Minibinder design against a GIY-YIG domain-containing protein

This site presents the exposed edge of a beta strand, flanked by a mixture of hydrophobic and charged side chains. A partner has to replace the water around that edge with hydrogen bonds of its own and cover the nonpolar surface without stranding nearby charges. The target is a GIY-YIG domain-containing protein from the TACK group, possibly one domain of a longer chain, and the binder has 79 residues.

Target sequence: MMYLDRWEPLVRLLPAKGVYALIVMIPLSLTFKAGGLKEVSLSEGLYIYVGSALGQGLLPRRVARHLSFFKKLRWHVDYLLTLRCVKVVGVVASYVHEKLECDLVRKLLLKGFKPTVRGFGSSDCRCYSHLLLSPSQEVKPTTLLVEEAIRELGAEPMSVFLENLKKTQYLKSYE

Starting binder: MKRLIAIETKFSFGIFQLTDEQLNELHKGKVKNKEEFVEEMEKAAEENKNLPLEEQADKLAEAFKKFVPGVKPEKLKEQ

This is the structural model for those sequences.
Amino acid sequence: MMYLDRWEPLVRLLPAKGVYALIVMIPLSLTFKAGGLKEVSLSEGLYIYVGSALGQGLLPRRVARHLSFFKKLRWHVDYLLTLRCVKVVGVVASYVHEKLECDLVRKLLLKGFKPTVRGFGSSDCRCYSHLLLSPSQEVKPTTLLVEEAIRELGAEPMSVFLENLKKTQYLKSYE
Amino acid sequence: MKRLIAIETKFSFGIFQLTDEQLNELHKGKVKNKEEFVEEMEKAAEENKNLPLEEQADKLAEAFKKFVPGVKPEKLKEQ
């Protein structure tokens, strides 16, 4: 079984390492258990998940794994992303040598993003959470804010919008 | 700044560079005959699934152009 082969175009385009943000569409309020965390409740909205992968070549493979529905559940974000109504609708990534994920989260908080569940994805940093609620319900404005935050850290962002032809789009628009 | 769209088919992703206008047009649902668009993209992916990735992207771009003129596949990094 060669699930990674279908993801190869994306793997070849993403930065080899650095920081990334997944843009996650949650079309209705939901409640789930995320590994060792207690029950998590999220309202309808557009969220971002901030992560990093600093081993050479790890970032593209990490993102491709995030986008795969069938996977062993290892991280808090896996429990969210394998819910059938939850979709990743974009990725913003940047090539950096440093672990900038906490700095990116702090920049986004200053831009009006709100933290969600304490400890979500943030085991080794001072951030309350690496899952943030966007101040916008629209993918493009959310993406622009993430790009701006990355540039303010001195890095160059790359954005990929994700469209799945066989799935219903739950967000109302990208404007 | 590089902004791309990845279109997931049953067999592969097609990744394309779009202008802001083309992206907005696609996401506002201005692609007429959406069922035909999906059929053409999936057909192109299935028929060409065994070609080198760059050639697969070119075939997907040909199908995409029938519905959004001027799209270009993003060139893949060399391995």

All structures here are computed, and every gain, loss or neutral effect is likewise an estimate rather than a measurement.

At the start, the binder's first strand pairs with the target's strand through backbone hydrogen bonds to target F161, E163 and L165. The binder's second strand and the loop at the end of its chain meet a target helix bearing R6, P9 and L13, while its first two helices cover target F161 and L165. Each trial makes replacements in the best design so far, called the parent, and is compared with it.

Trial 1, I5->V/E8->L, gives a large predicted loss. Both positions lie on the binder's first strand. In the parent, I5 rests against target F161, while E8 forms a salt bridge with target R6 and a hydrogen bond with target N164. Valine shortens the hydrophobic side chain and leucine removes the charge, so either could be responsible. The variant has no reliable placement on the target.

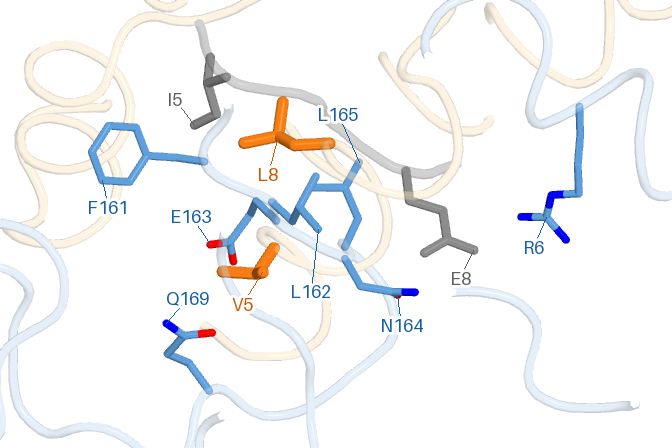
I5->V/E8->L overlaid on the parent's pose near target R6, F161 and N164, with old side chains gray, new ones orange and target residues blue. Throughout, dashed lines are the polar contacts of just the one model drawn; a bond that most other predictions lack is treated as absent in the text.

In trial 2, M1->I/A6->V makes a much poorer predicted binder. Binder M1, in the opening loop, lies against target E147 and R151, and A6 pairs its backbone with target F161 and E163. Both new side chains branch close to the backbone, which may be awkward here, but the model finds no dependable complex and the two effects cannot be separated.

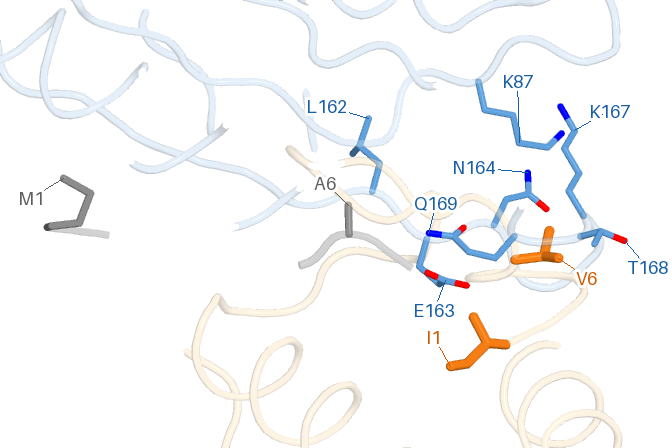
M1->I/A6->V overlaid on the parent's pose near target L162, E163 and N164.

Trial 3 introduces I5->L/I7->T, which is predicted to be strongly deleterious. These first-strand isoleucines cover target F161 and target E163 and L165, respectively. Leucine changes the shape of one side chain, and threonine makes the other smaller and more polar. Either could loosen the nonpolar cover over the paired strands, though the binder's position becomes too uncertain to tell.

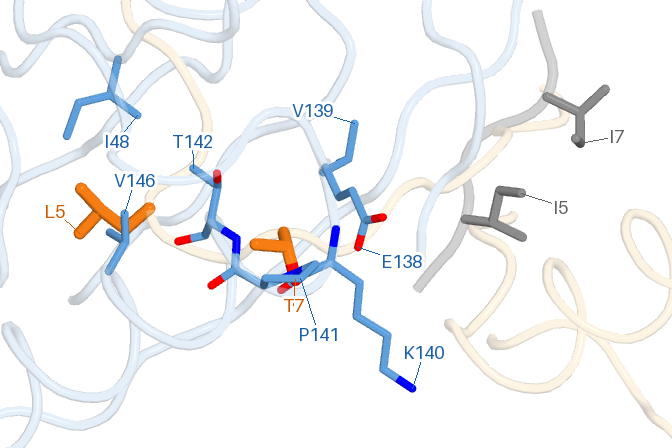
I5->L/I7->T overlaid on the parent's pose, with target V139, K140 and P141.

Trial 4 is A6->Y, a large predicted gain. Alanine at this first-strand position contributes only backbone pairing. Tyrosine keeps that pairing, lays its ring against target W7 and L162, and hydrogen bonds to the backbone of target R6. It probably helps by bridging the target's strand and helix, with a ring for the nonpolar surface and a hydroxyl for the backbone beyond.

The binder also shifts. Its L18 reaches target F161, L23 meets target K140, and M1 gains a backbone hydrogen bond to target E156. In exchange, binder I7 leaves target E163, and the hydrogen bonds from binder E8 to target N164 and from binder T9 to target R6 disappear. This variant becomes the parent.

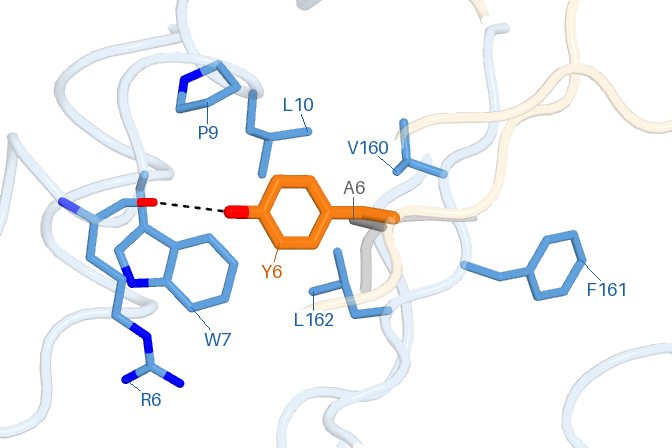
A6->Y with target R6, W7 and L162.

With K10->F/A45->G, trial 5 produces a large predicted loss and no trustworthy binding geometry. Neither binder K10, in the loop after the first strand, nor A45, in the second helix, touches the target consistently in the parent, so contacts do not explain the result. Glycine tends to destabilize helices and an exposed phenylalanine is poorly solvated, but both explanations are conjecture.

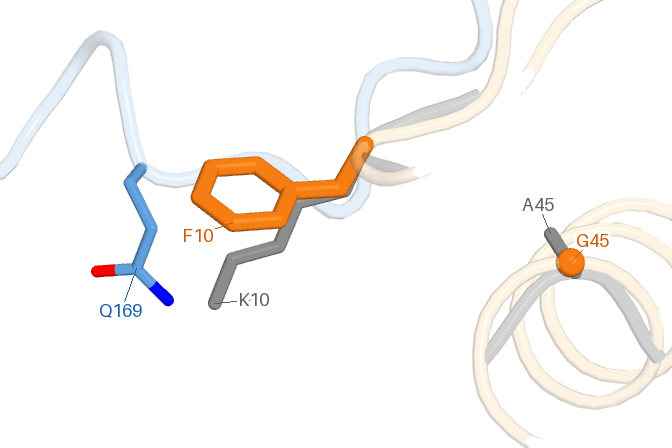
K10->F/A45->G overlaid on the parent's pose, with target Q169.

R3->F, in trial 6, is predicted to be strongly deleterious. The binder's first-strand arginine forms a salt bridge with target E147, whereas phenylalanine lies against target K140 and F161. Binder M1 also loses its hold on target E147, R151 and E156, although binder D20 gains a salt bridge with target K140. The charge pair seems to secure this end of the strand in a way the aromatic contacts cannot.

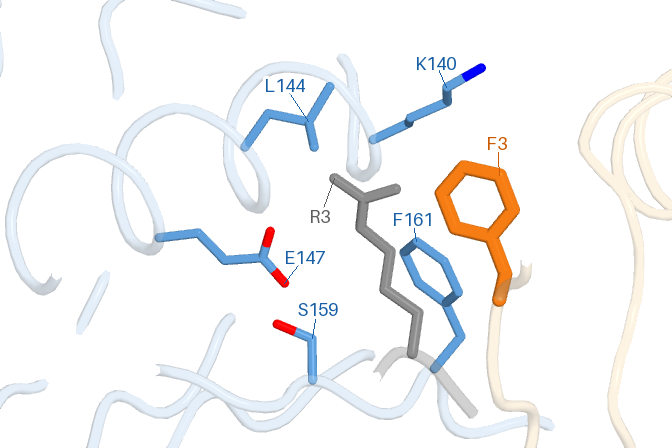
R3->F with target K140, E147 and F161.

Trial 7 makes K10->F alone, and the result is a far poorer predicted binder. This loop lysine has no regular target partner, yet the variant cannot be placed reliably. The replacement is therefore enough for a large predicted loss without A45->G, perhaps through an effect on the loop's shape.

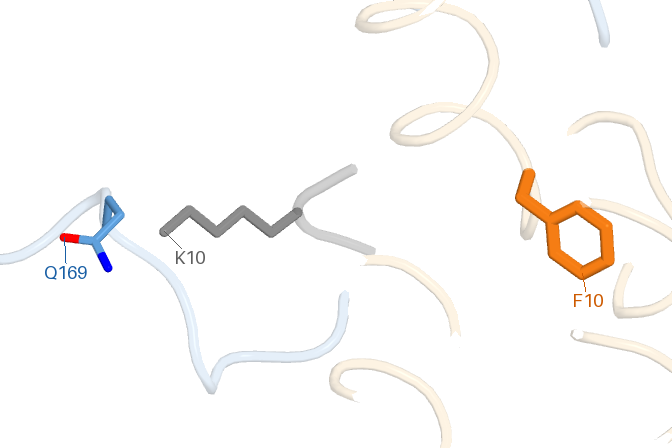
K10->F overlaid on the parent's pose near target Q169.

In trial 8, L18->V brings a predicted loss. Leucine, in the loop before the binder's first helix, reaches target F161, and the shorter valine makes no lasting target contact. Binder L23 and H27 also separate from target K140, and L4 from target L13, while binder F13 picks up target R6. Leucine's extra reach appears to help seat the binder around F161.

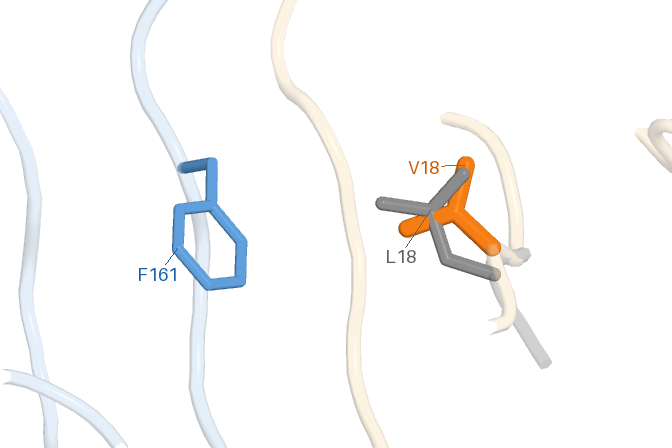
L18->V beside target F161.

Trial 9, I5->N, is predicted to be highly deleterious. In this parent, binder I5 lies against target F161 and E163, and with asparagine no convincing complex emerges. A polar amide is a poor match for the aromatic ring and favors strand structure less than isoleucine does. Unlike the earlier valine and leucine variants, this one isolates position 5.

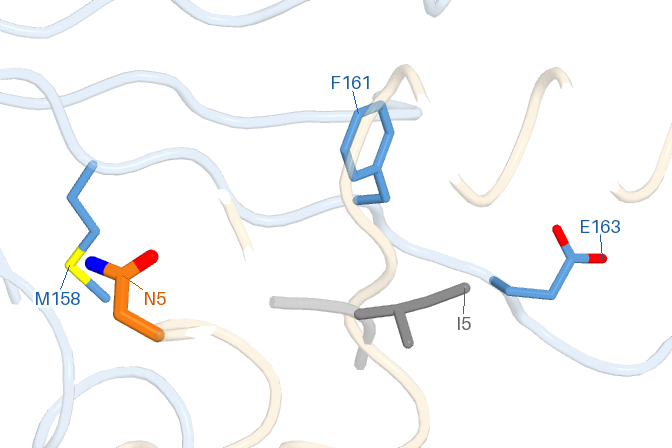
I5->N overlaid on the parent's pose near target F161 and E163.

Trial 10 combines H27->F/K34->R and yields a better predicted binder. In the binder's first helix, H27 touches only target K140, while phenylalanine also reaches target V139 and F161. In the second helix, K34 has no steady partner, while arginine forms a salt bridge with target E163. The more hydrophobic ring plausibly suits the nonpolar patch, and arginine's broad charged group suits the carboxylate, but their shares of the gain are unknown. Both are carried into the new parent.

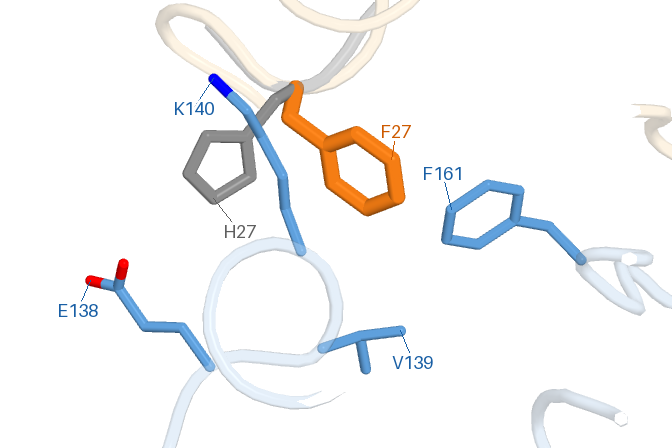
H27->F with target V139, K140 and F161.

For trial 11, K10->F/V31->I gives a large predicted loss, leaving the binder's placement unresolved. Binder V31, in the second helix, is as free of steady target contacts as K10. Since K10->F alone has a similar effect on the previous parent, little can be inferred about the isoleucine.

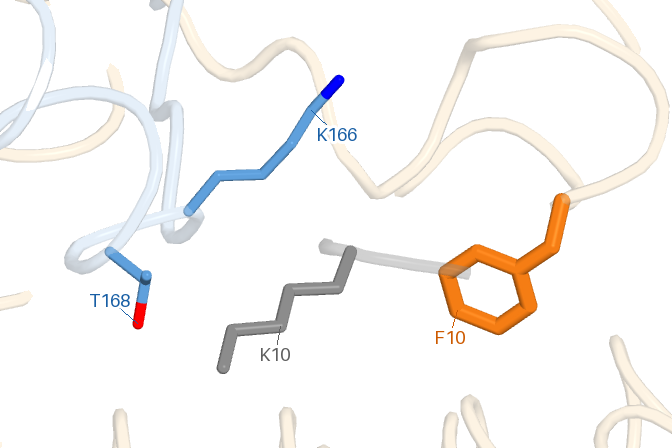
K10->F/V31->I overlaid on the parent's pose, with target K166 and T168.

Trial 12, R3->L/L18->M, makes a much poorer predicted binder. Leucine cannot keep binder R3's salt bridge with target E147, and methionine puts a more flexible chain where binder L18 meets target F161. No reliable complex is found. The result agrees with a need for charge at position 3, although methionine may contribute too.

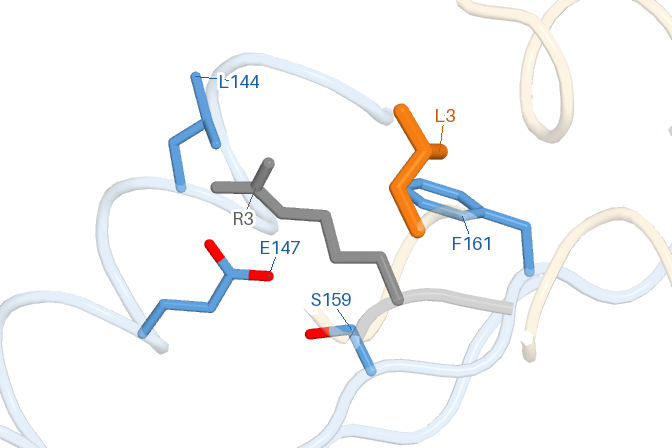
R3->L overlaid on the parent's pose near target L144, E147 and F161.

Trial 13 applies K10->F alone to the current parent and gives a large predicted loss. Again the loop lysine has no steady target contact to lose, and again the binder finds no settled position. Having F27 and R34 in the binder does not make the replacement tolerable.

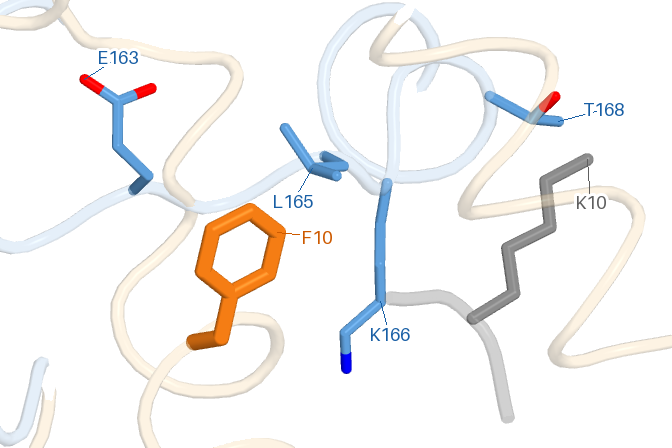
K10->F overlaid on the parent's pose near target L165 and K166.

T9->M, in trial 14, is predicted to be strongly deleterious. Binder T9 follows the first strand and only grazes target L165, so its contacts hardly account for a variant that cannot be docked with any certainty. A short polar residue may support this loop better than a long nonpolar one.

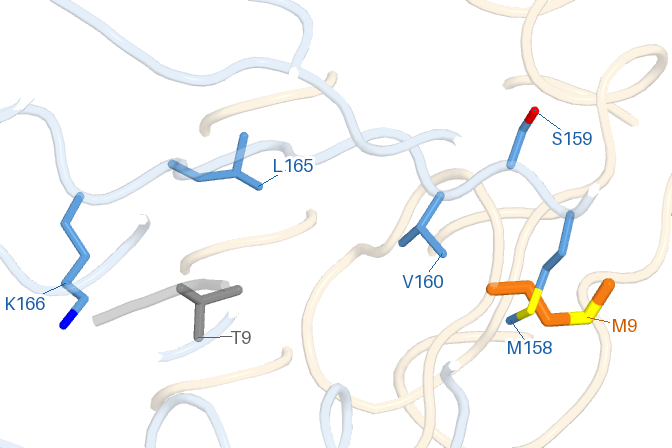
T9->M overlaid on the parent's pose near target L165 and K166.

Trial 15 is E74->I, which is predicted to be neutral. Either side chain, in the loop near the binder's end, touches target L13. Binder Y6 and I15 gain contact with target L10, and K2 with target M158. Meanwhile binder L18 leaves target F161, L76 leaves target L13, and M1 loses its hydrogen bond to target E156. These changes may roughly cancel, and the parent keeps E74.

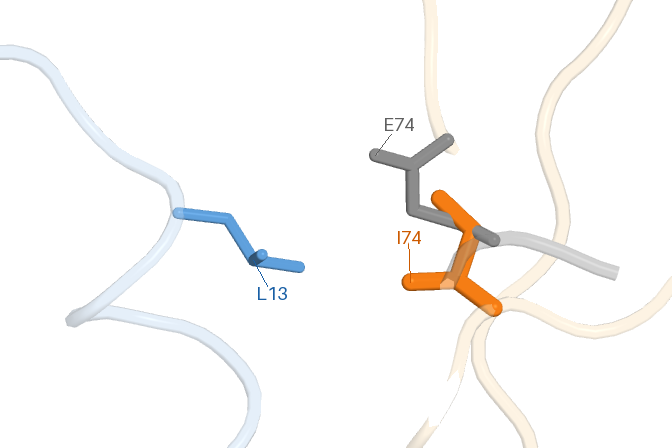
E74->I beside target L13.

In trial 16, N24->D results in a large predicted loss. Asparagine, in the binder's first helix, hydrogen bonds to target K140, and aspartate forms a salt bridge with the same lysine. However, binder F27 loses K140, L18 loses target F161, and M1 loses its hydrogen bond to target E156, while Y6 gains target P9. The charge pair may disturb the neighboring contacts or cost too much to desolvate, though neither clearly explains the size of the loss.

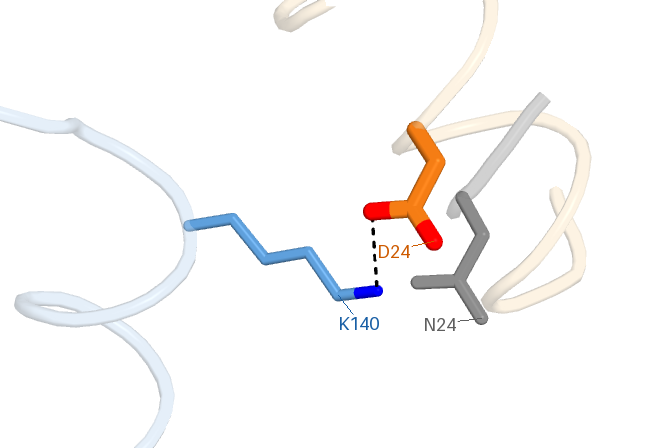
N24->D beside target K140.

Trial 17 pairs K10->F/F13->L and gives a far poorer predicted binder, with no credible placement. Binder F13, on the second strand, rests against target P9, and leucine would offer the proline a smaller, nonaromatic surface. Because K10->F, away from any steady contact, suffices for such a result, the effect of F13->L remains unknown.

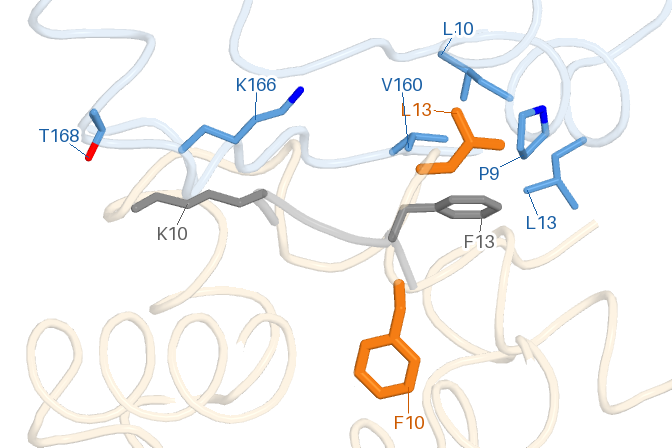
K10->F/F13->L overlaid on the parent's pose, with target P9, L10 and L13.

The best design overall comes from trial 10 and carries A6->Y/H27->F/K34->R. It is a much better predicted binder than the starting design, and its interface is modelled with confidence.

Final binder: MKRLIYIETKFSFGIFQLTDEQLNELFKGKVKNREEFVEEMEKAAEENKNLPLEEQADKLAEAFKKFVPGVKPEKLKEQ

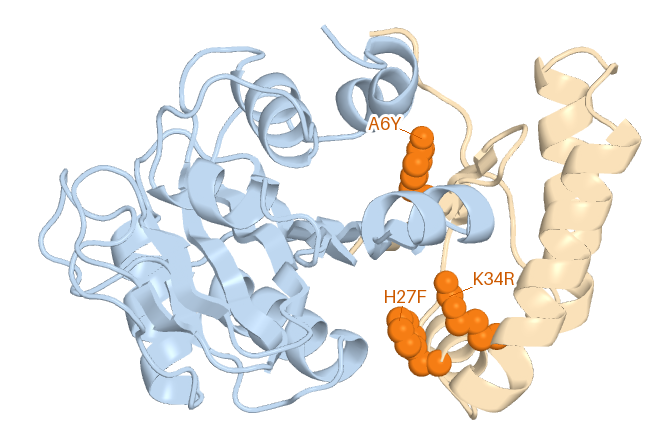
The whole final complex, with the target pale blue, the binder pale orange and side chains that differ from the start as orange spheres.

For this target, the predictions favor a binder strand whose positions 2, 4, 6 and 8 pair with the target backbone from S159 to L165. The clearest single gain is tyrosine at binder position 6, whose ring meets target W7 and L162 and which hydrogen bonds to the neighboring helix. Target F161 is best surrounded by hydrophobic side chains of sufficient reach, here binder I5, L18, L23 and F27. Binder I7, F37, V38 and M41 cover target L165, and F13, I15 and L76 cover the helix at target P9 and L13, though none of these is tested alone.

Around that core, the predictions favor binder R3 against target E147 and a neutral asparagine at position 24 against target K140. The best design also pairs binder E8 with target R6 and R34 with target E163, with their individual contributions unresolved. Position 74 accepts glutamate or isoleucine. The computed results argue against a nonpolar residue at binder position 3, asparagine at 5, valine at 18 and aspartate at 24, and against methionine at 9 or phenylalanine at 10, even though those loop positions have little direct contact with the target.